# Antibody Fv designs against the Cupin 2 conserved barrel domain-containing protein

Target, Cupin 2 conserved barrel domain-containing protein from Anaerolineales: MTQTTLYPAWQEVIQYSDAGPNPQKIIETDNFRAVIVGLNAGQKIPSHPAPASTYHFFAGTGSIIVNGERFAVQAGTTVVVPDGATRSIEAETKLAFLGAQAAQINQ

Starting design, heavy chain (HC) then light chain (LC), each numbered sequentially from its first residue: VH: EVQLLESGGGLVQPGGSLRLSCAASGFTISDYYMSWVRQAPGKGLEWVSAILLYTGSTYYADSVKGRFTISRDNSKNTLYLQMNSLRAEDTAVYYCVKDTYYDIFTGETSEGSWGRGTTVTVSS VL: QSVLTQPPSVSEAPGQRVTIACSGSSSEIENTDVSWYQQLPGKAPTLLIYYDDKRASGVSDRFSGSKSGTSASLAISGLQSEDEADYYCAAPGTKPGEEVFGGGTKVTVL

Folding the sequences together gives this model.
Amino acid sequence: MTQTTLYPAWQEVIQYSDAGPNPQKIIETDNFRAVIVGLNAGQKIPSHPAPASTYHFFAGTGSIIVNGERFAVQAGTTVVVPDGATRSIEAETKLAFLGAQAAQINQ
Amino acid sequence: EVQLLESGGGLVQPGGSLRLSCAASGFTISDYYMSWVRQAPGKGLEWVSAILLYTGSTYYADSVKGRFTISRDNSKNTLYLQMNSLRAEDTAVYYCVKDTYYDIFTGETSEGSWGRGTTVTVSS
Amino acid sequence: QSVLTQPPSVSEAPGQRVTIACSGSSSEIENTDVSWYQQLPGKAPTLLIYYDDKRASGVSDRFSGSKSGTSASLAISGLQSEDEADYYCAAPGTKPGEEVFGGGTKVTVL
Repeated sequence: MTQTTLYPAWQEVIQYSDAGPNPQKIIETDNFRAVIVGLNAGQKIPSHPAPASTYHFFAGTGSIIVNGERFAVQAGTTVVVPDGATRSIEAETKLAFLGAQAAQINQ
Repeated sequence: EVQLLESGGGLVQPGGSLRLSCAASGFTISDYYMSWVRQAPGKGLEWVSAILLYTGSTYYADSVKGRFTISRDNSKNTLYLQMNSLRAEDTAVYYCVKDTYYDIFTGETSEGSWGRGTTVTVSS
Repeated sequence: QSVLTQPPSVSEAPGQRVTIACSGSSSEIENTDVSWYQQLPGKAPTLLIYYDDKRASGVSDRFSGSKSGTSASLAISGLQSEDEADYYCAAPGTKPGEEVFGGGTKVTVL
């Protein structure tokens, strides 16, 4: 990614699938990744550990679960999840969010 | 094909030390969350330690914290468990584990895998 | 360290269905994704089920997982002698990278 890219509206990027999450890549570099994800009602992102991440919700309602603790999410909600924490996201209604996370640190 | 081959187990006296090795093939260990799990004779499975993918931070069960150190050598694609101040209750088969990993970026899952284990016996 | 609750043993005749329960708290079971492992006598554990109900690659469709509330379940249909093994449920713990296991269930084919 060597140039500025404009995404004027998340609605034009997002994709929903009856088969499950269909993430749309925004950026992928050695140190940083971001996706826009749509979930139909009742779908989820399964529990998984991941790097420190920020999730910002554009629309809908649901939950994010971090290390077994459930937090309600809605449009405008931002959640910061630390490195290695197990997280999942459950859609109550059709849910739309940005996920941004560290990719790889120097190891 | 994913393979995990543990080595370095053996008989050791209480208070002694051992270093376990886990040689990985078919995947790059620095791309996954890795852990050690043990099983005492006739008992269930007990998580021992994990090393985090991105920060390399390490975490331990309370029963081994301060005595055991997990590490990896990415150039050798090898995971280690340094076990110090060993006790009789550390006697177990030790398994190297590649954790199941979900990548939100691709929407894909890499299924976890276990090694065959290496036996540690702590006895006078 | 927490231990998920499983019955210590179950048994059934060949061809029958056996079900193994795994229970815990909301933070241990309901709000997590449960995995199941098979451990044949003298062997390492192998993954059967992840994400509550997804079969791992190569696992027979005779194995199925489910979860309701704070209880997860593994079912084995068409029980065969080669299914005699210990079965463990597992879920993420509160420490990063931690896995919390059930106590294990020995399945016996009568």

Nothing here has been tested at the bench: the structures and all effects on binding are model predictions.

## HC Y102H

The first design changes Tyr102 in CDR-H3 of the HC to histidine. In the starting design, which is the first incumbent, this tyrosine lies against Ile45, Pro46 and His48 of the target. The mutation swaps a large aromatic ring for a smaller, more polar one.

With Y102H, the overall complex is predicted to be more loosely bound, so the incumbent stays. His102 still rests on target Pro46 and His48 but no longer reaches Ile45. The likely reason is that the smaller, more polar ring covers this largely nonpolar patch less well.

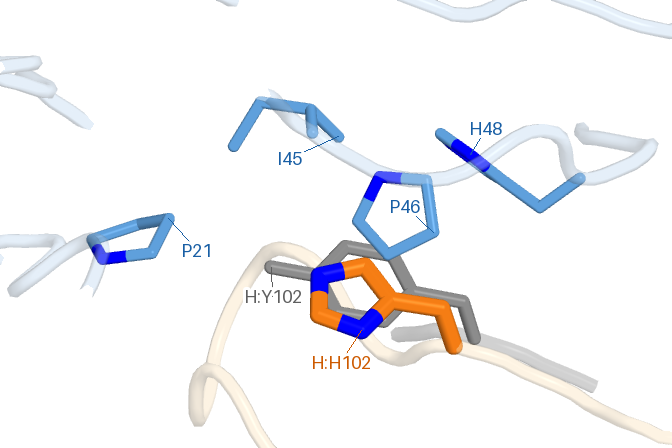
HC Y102H, with the old side chain in gray, the new one in orange and target residues Pro21, Ile45, Pro46 and His48 in blue. Only one of the repeated predictions is pictured each time, with dashes for its possible hydrogen bonds; only those that persist from model to model count as bonds in the text.

## LC D33L

The next design turns to Asp33 in CDR-L1 of the LC. This residue forms a salt bridge with target Lys44. It also hydrogen-bonds to Ser47, through both its side chain and its own backbone, and sits snugly against that serine. The mutation to leucine keeps a mid-sized side chain but removes the negative charge.

Incorporating D33L is predicted to reduce affinity, and by a large margin. The incumbent is unchanged. Leu33 makes only nonpolar contact with target Pro46 and Ser47; the salt bridge and the hydrogen bonds are gone. Leucine cannot pair with a lysine's charge, which probably explains much of the loss.

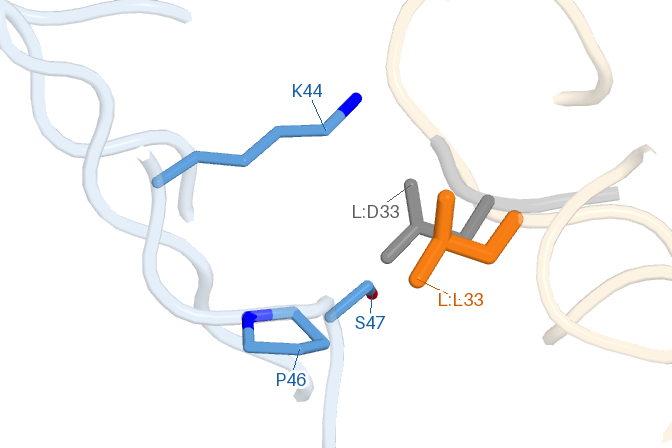
LC D33L beside target residues Lys44, Pro46 and Ser47.

## HC Y102F

This design returns to HC Tyr102, which in the incumbent still covers target Ile45, Pro46 and His48. Phenylalanine keeps the aromatic ring and drops only the hydroxyl group.

Relative to the incumbent, Y102F is predicted to leave complex formation with the target essentially unaffected, and it is not carried forward. Phe102 touches the same three target residues. The hydroxyl therefore seems to matter little here, while the ring does the covering.

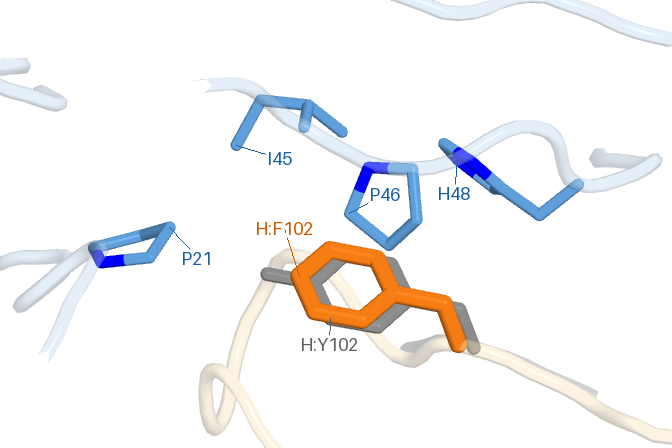
HC Y102F beside target residues Pro21, Ile45, Pro46 and His48.

## HC T55I

Thr55 sits in CDR-H2 of the HC, where it hydrogen-bonds to target Asp83 and rests against it. The mutation to isoleucine gives a larger, fully nonpolar side chain that cannot make that hydrogen bond.

Even with T55I, the complex is predicted to stay about as strong as before, and the incumbent is kept. Ile55 leaves Asp83 and comes only marginally near target Asn106. The lost hydrogen bond probably contributes little on its own, though the contacts do not show what makes up for it.

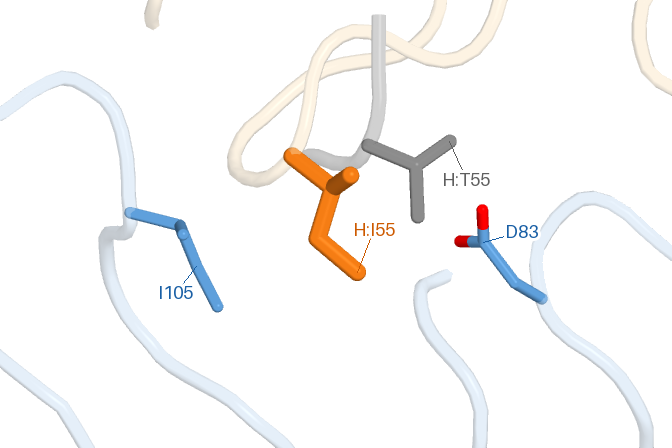
HC T55I beside target residues Asp83 and Ile105.

## LC G97Q

Gly97 is in CDR-L3 of the LC. Having no side chain, it makes only slight contact with target Gly84. Glutamine puts a long, polar side chain at this position.

With G97Q, the overall complex is predicted to be more tightly bound. This design becomes the incumbent, and Gln97 is carried forward. The new side chain lies against target Pro49, a contact that glycine does not make. That extra contact may be the source of the gain.

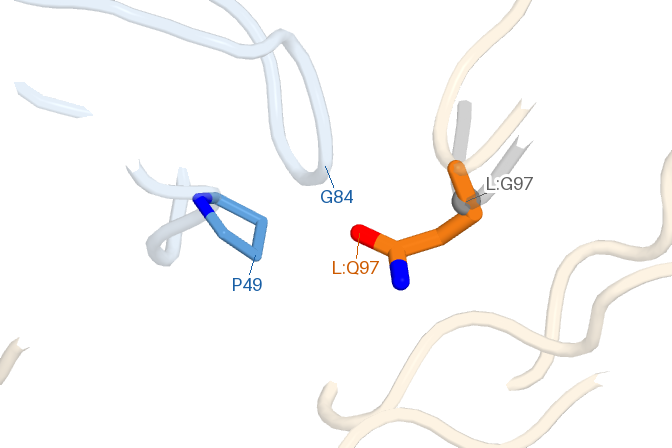
LC G97Q beside target residues Pro49 and Gly84.

## LC D33K

Here LC Asp33 is mutated again, this time to lysine. In the new incumbent the aspartate still pairs with target Lys44, and its side chain still hydrogen-bonds to Ser47. The mutation reverses the charge.

Incorporating D33K is predicted to reduce affinity greatly, so the incumbent stands. The model does not settle on a reliable placement for this complex, so there are no new contacts to interpret. A positive side chain facing target Lys44 would be expected to repel it, which fits the result.

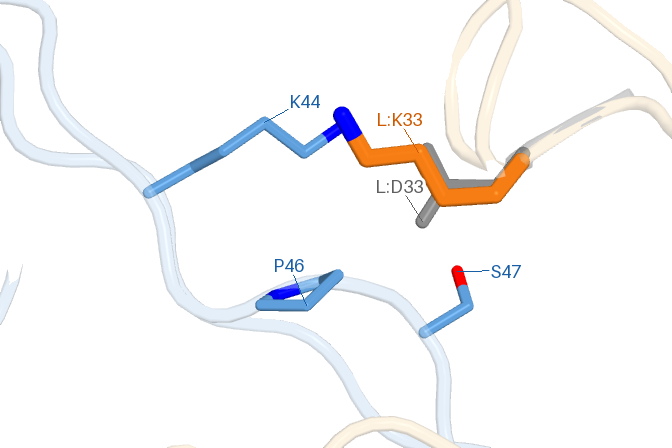
LC D33K, laid onto the earlier design's pose, beside target residues Lys44, Pro46 and Ser47.

## LC Y51W

Tyr51, in CDR-L2 of the LC, rests against target Pro46. Tryptophan is also aromatic, but bulkier.

Relative to the incumbent, Y51W is predicted to disfavor complex formation with the target, and it is not kept. Trp51 stays on Pro46 and even gains a side-chain hydrogen bond to the backbone of target Ser47. The contacts therefore do not explain the loss; the extra bulk may fit poorly, but that is only a guess.

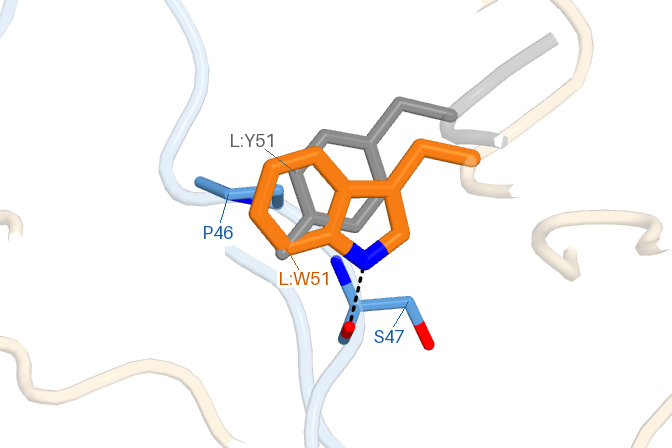
LC Y51W beside target residues Pro46 and Ser47.

## HC Y102I

HC Tyr102 is tested once more, again starting from its contacts with target Ile45, Pro46 and His48. Isoleucine is nonpolar but smaller, and it has no aromatic ring.

Owing to Y102I, the complex is predicted to weaken severely, and the incumbent remains. Ile102 keeps Pro46 and His48 but loses Ile45. Those are the same contacts histidine keeps, yet the predicted loss is larger, so the contact pattern alone is not enough to explain it. The missing aromatic ring is a plausible factor.

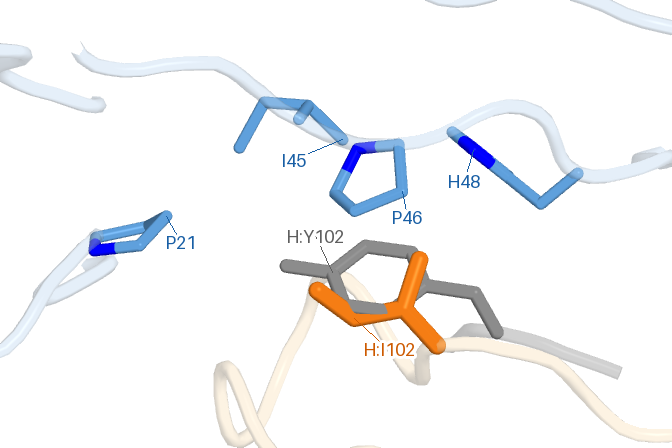
HC Y102I beside target residues Pro21, Ile45, Pro46 and His48.

## LC P96N

Pro96 in CDR-L3 of the LC sits against target Gly84. Asparagine replaces its nonpolar ring with a side chain that can hydrogen-bond.

With P96N, the overall complex is predicted to be more tightly bound. The design becomes the incumbent, now carrying both Gln97 and Asn96. The Asn96 side chain hydrogen-bonds to target Asn67 and to the backbone of Asp83, and it touches Gly84 and Ala85. These polar contacts are the likely reason.

The HC also shifts. Leu52 gains contact with target Pro49 and Ala50, and Thr55 moves from Asp83 to Pro51, while Tyr33 loses its hydrogen bond to the backbone of Ala50.

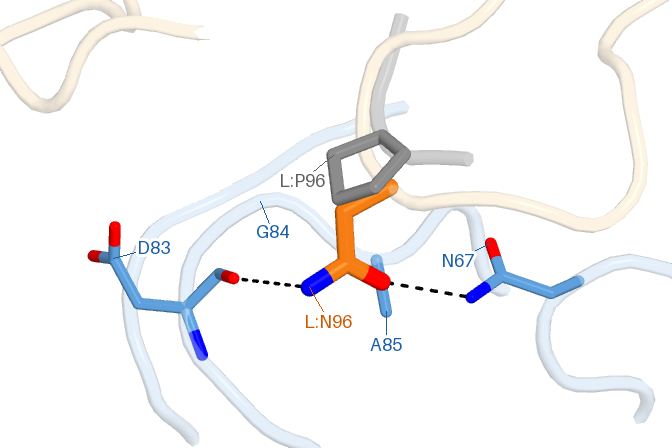
LC P96N beside target residues Asn67, Asp83, Gly84 and Ala85.

## HC L53P

Leu53, in CDR-H2 of the HC, only grazes target Pro49, Ala50 and Pro51. Proline is smaller and makes the backbone more rigid.

Incorporating L53P is not predicted to alter affinity noticeably, and the incumbent stays. Pro53 comes only slightly near target Gln104. Nearby, HC Leu52 lets go of Pro49 and Ala50, and HC Tyr101 lets go of His48. Since Leu53 contributes so little contact, a small effect is unsurprising, though the neighbors' losses might have been expected to cost more.

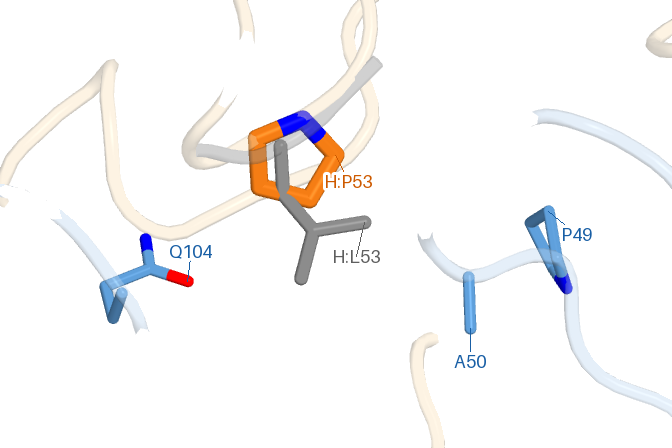
HC L53P beside target residues Pro49, Ala50 and Gln104.

## LC K54E

Lys54 is in CDR-L2 of the LC and has no steady contact with the target. Glutamate reverses its charge.

Relative to the incumbent, K54E is predicted to leave complex formation with the target about the same, and it is not adopted. Glu54 has no steady contact either. The side chain is probably too far from the target for its charge to count for much.

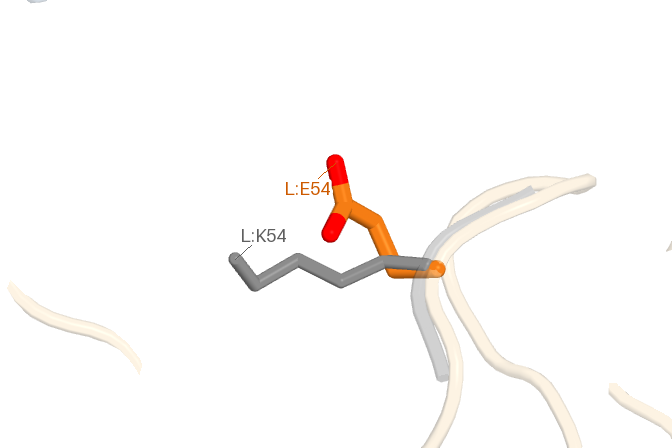
LC K54E, with no target residue close enough to be drawn.

## HC L53P, HC T109V and LC Q97G

This design combines three mutations. HC L53P returns, again replacing a leucine that only grazes target Pro49, Ala50 and Pro51. HC T109V changes a CDR-H3 threonine that has no steady target contact. LC Q97G restores the original glycine in CDR-L3, where Gln97 now shares a backbone-to-backbone hydrogen bond with target Gly84 and rests against it.

Owing to the three mutations together, the complex is predicted to strengthen. All three are carried forward in the new incumbent. Pro53 only skims target Pro49 and Pro51, Val109 still has no steady contact, and Gly97 keeps the backbone hydrogen bond. HC Tyr101 gains a side-chain hydrogen bond to the backbone of Pro49, while HC Leu52 loses Pro49 and Ala50 and HC Tyr54 loses Gln104.

L53P alone has little predicted effect on the same incumbent. The gain must therefore involve T109V, Q97G or the combination, and nothing here separates them.

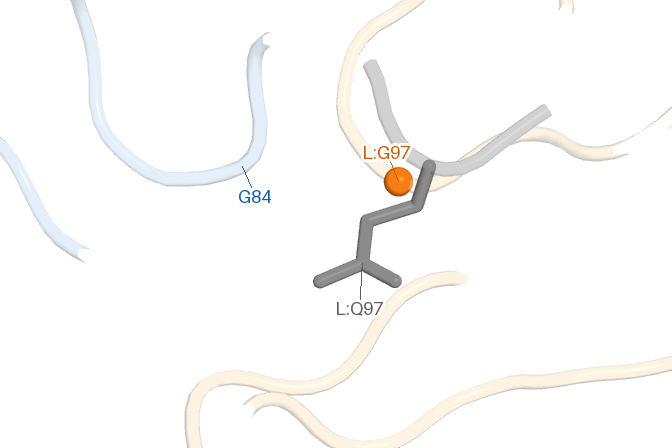
LC Q97G, from the design that also carries HC L53P and HC T109V, beside target residue Gly84.

## HC Y102V

HC Tyr102, still set against target Ile45, Pro46 and His48, is now replaced by valine, which is small, nonpolar and not aromatic.

With Y102V, the overall complex is predicted to be more loosely bound, and the incumbent is retained. Val102 has only marginal contact with Pro46. It is probably too small to cover the patch that tyrosine fills.

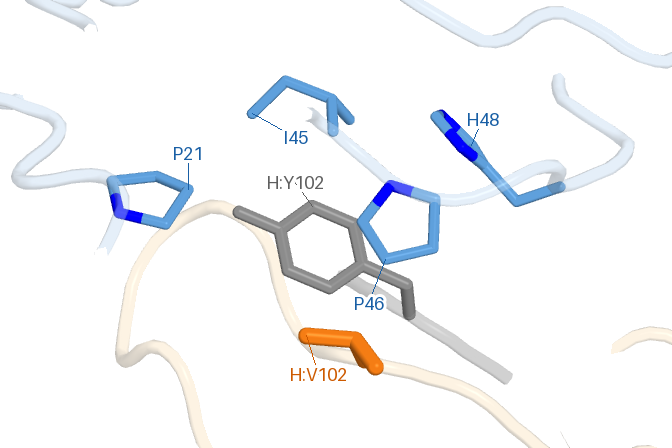
HC Y102V beside target residues Pro21, Ile45, Pro46 and His48.

## HC Y54F

Tyr54 in CDR-H2 of the HC sits against target Arg33 and Ala103. Phenylalanine removes its hydroxyl and keeps the ring.

Incorporating Y54F is not predicted to alter affinity appreciably, so the incumbent stands. Phe54 keeps both contacts and adds target Pro51. As the ring stays in place, the hydroxyl seems to matter little.

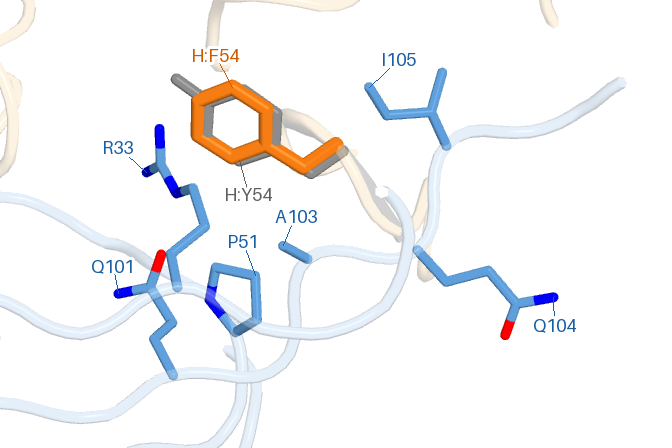
HC Y54F beside target residues Arg33, Pro51, Gln101, Ala103, Gln104 and Ile105.

## Overall best design

The best design overall is the one that brings in HC L53P, HC T109V and LC Q97G on top of LC P96N. It differs from the start by HC L53P, HC T109V and LC P96N, since LC position 97 is glycine again. It is predicted to bind far more strongly than the starting design, with a confidently modelled interface.

Best design, HC then LC: VH: EVQLLESGGGLVQPGGSLRLSCAASGFTISDYYMSWVRQAPGKGLEWVSAILPYTGSTYYADSVKGRFTISRDNSKNTLYLQMNSLRAEDTAVYYCVKDTYYDIFTGEVSEGSWGRGTTVTVSS VL: QSVLTQPPSVSEAPGQRVTIACSGSSSEIENTDVSWYQQLPGKAPTLLIYYDDKRASGVSDRFSGSKSGTSASLAISGLQSEDEADYYCAAPGTKNGEEVFGGGTKVTVL

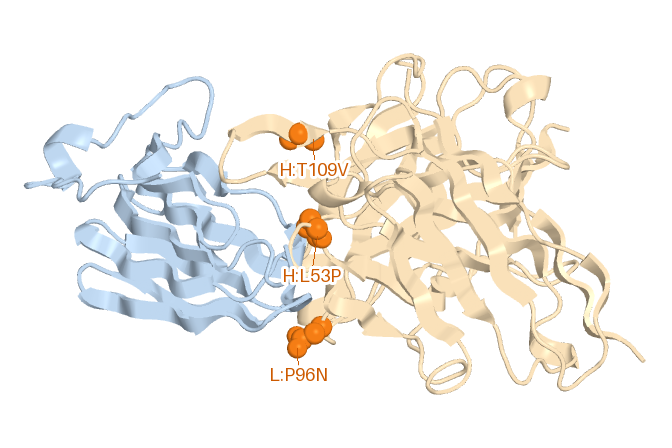
The whole final complex, with the target in pale blue, the binder in pale orange and the side chains that differ from the start as orange spheres.

## What this target wants from a binder

The predictions favor a large aromatic side chain at HC 102, over target Ile45, Pro46 and His48. Tyrosine and phenylalanine perform alike, while histidine, valine and especially isoleucine are best avoided.

At LC 33 they favor aspartate, whose negative charge suits target Lys44 and whose side chain also reaches Ser47. Both a neutral leucine and a positive lysine are predicted to be very costly.

At LC 96, asparagine is favored over proline, probably because it can hydrogen-bond around target Asn67 and Asp83. At LC 51, tyrosine is favored over the bulkier tryptophan, for reasons the contacts leave open.

LC 97 is unsettled: glutamine helps when introduced alone, yet its return to glycine is part of a later gain made with two other mutations. HC 53 and HC 109 carry the same doubt, as proline at 53 does little alone and valine at 109 is never tried separately.

Some positions look tolerant: isoleucine at HC 55, phenylalanine at HC 54 and glutamate at LC 54 each change little. Other modelled contacts, such as HC Phe105 near target Arg33 and Val35, or LC Asn31 with Gly68 and Arg70, are never mutated here, so their importance remains an open question.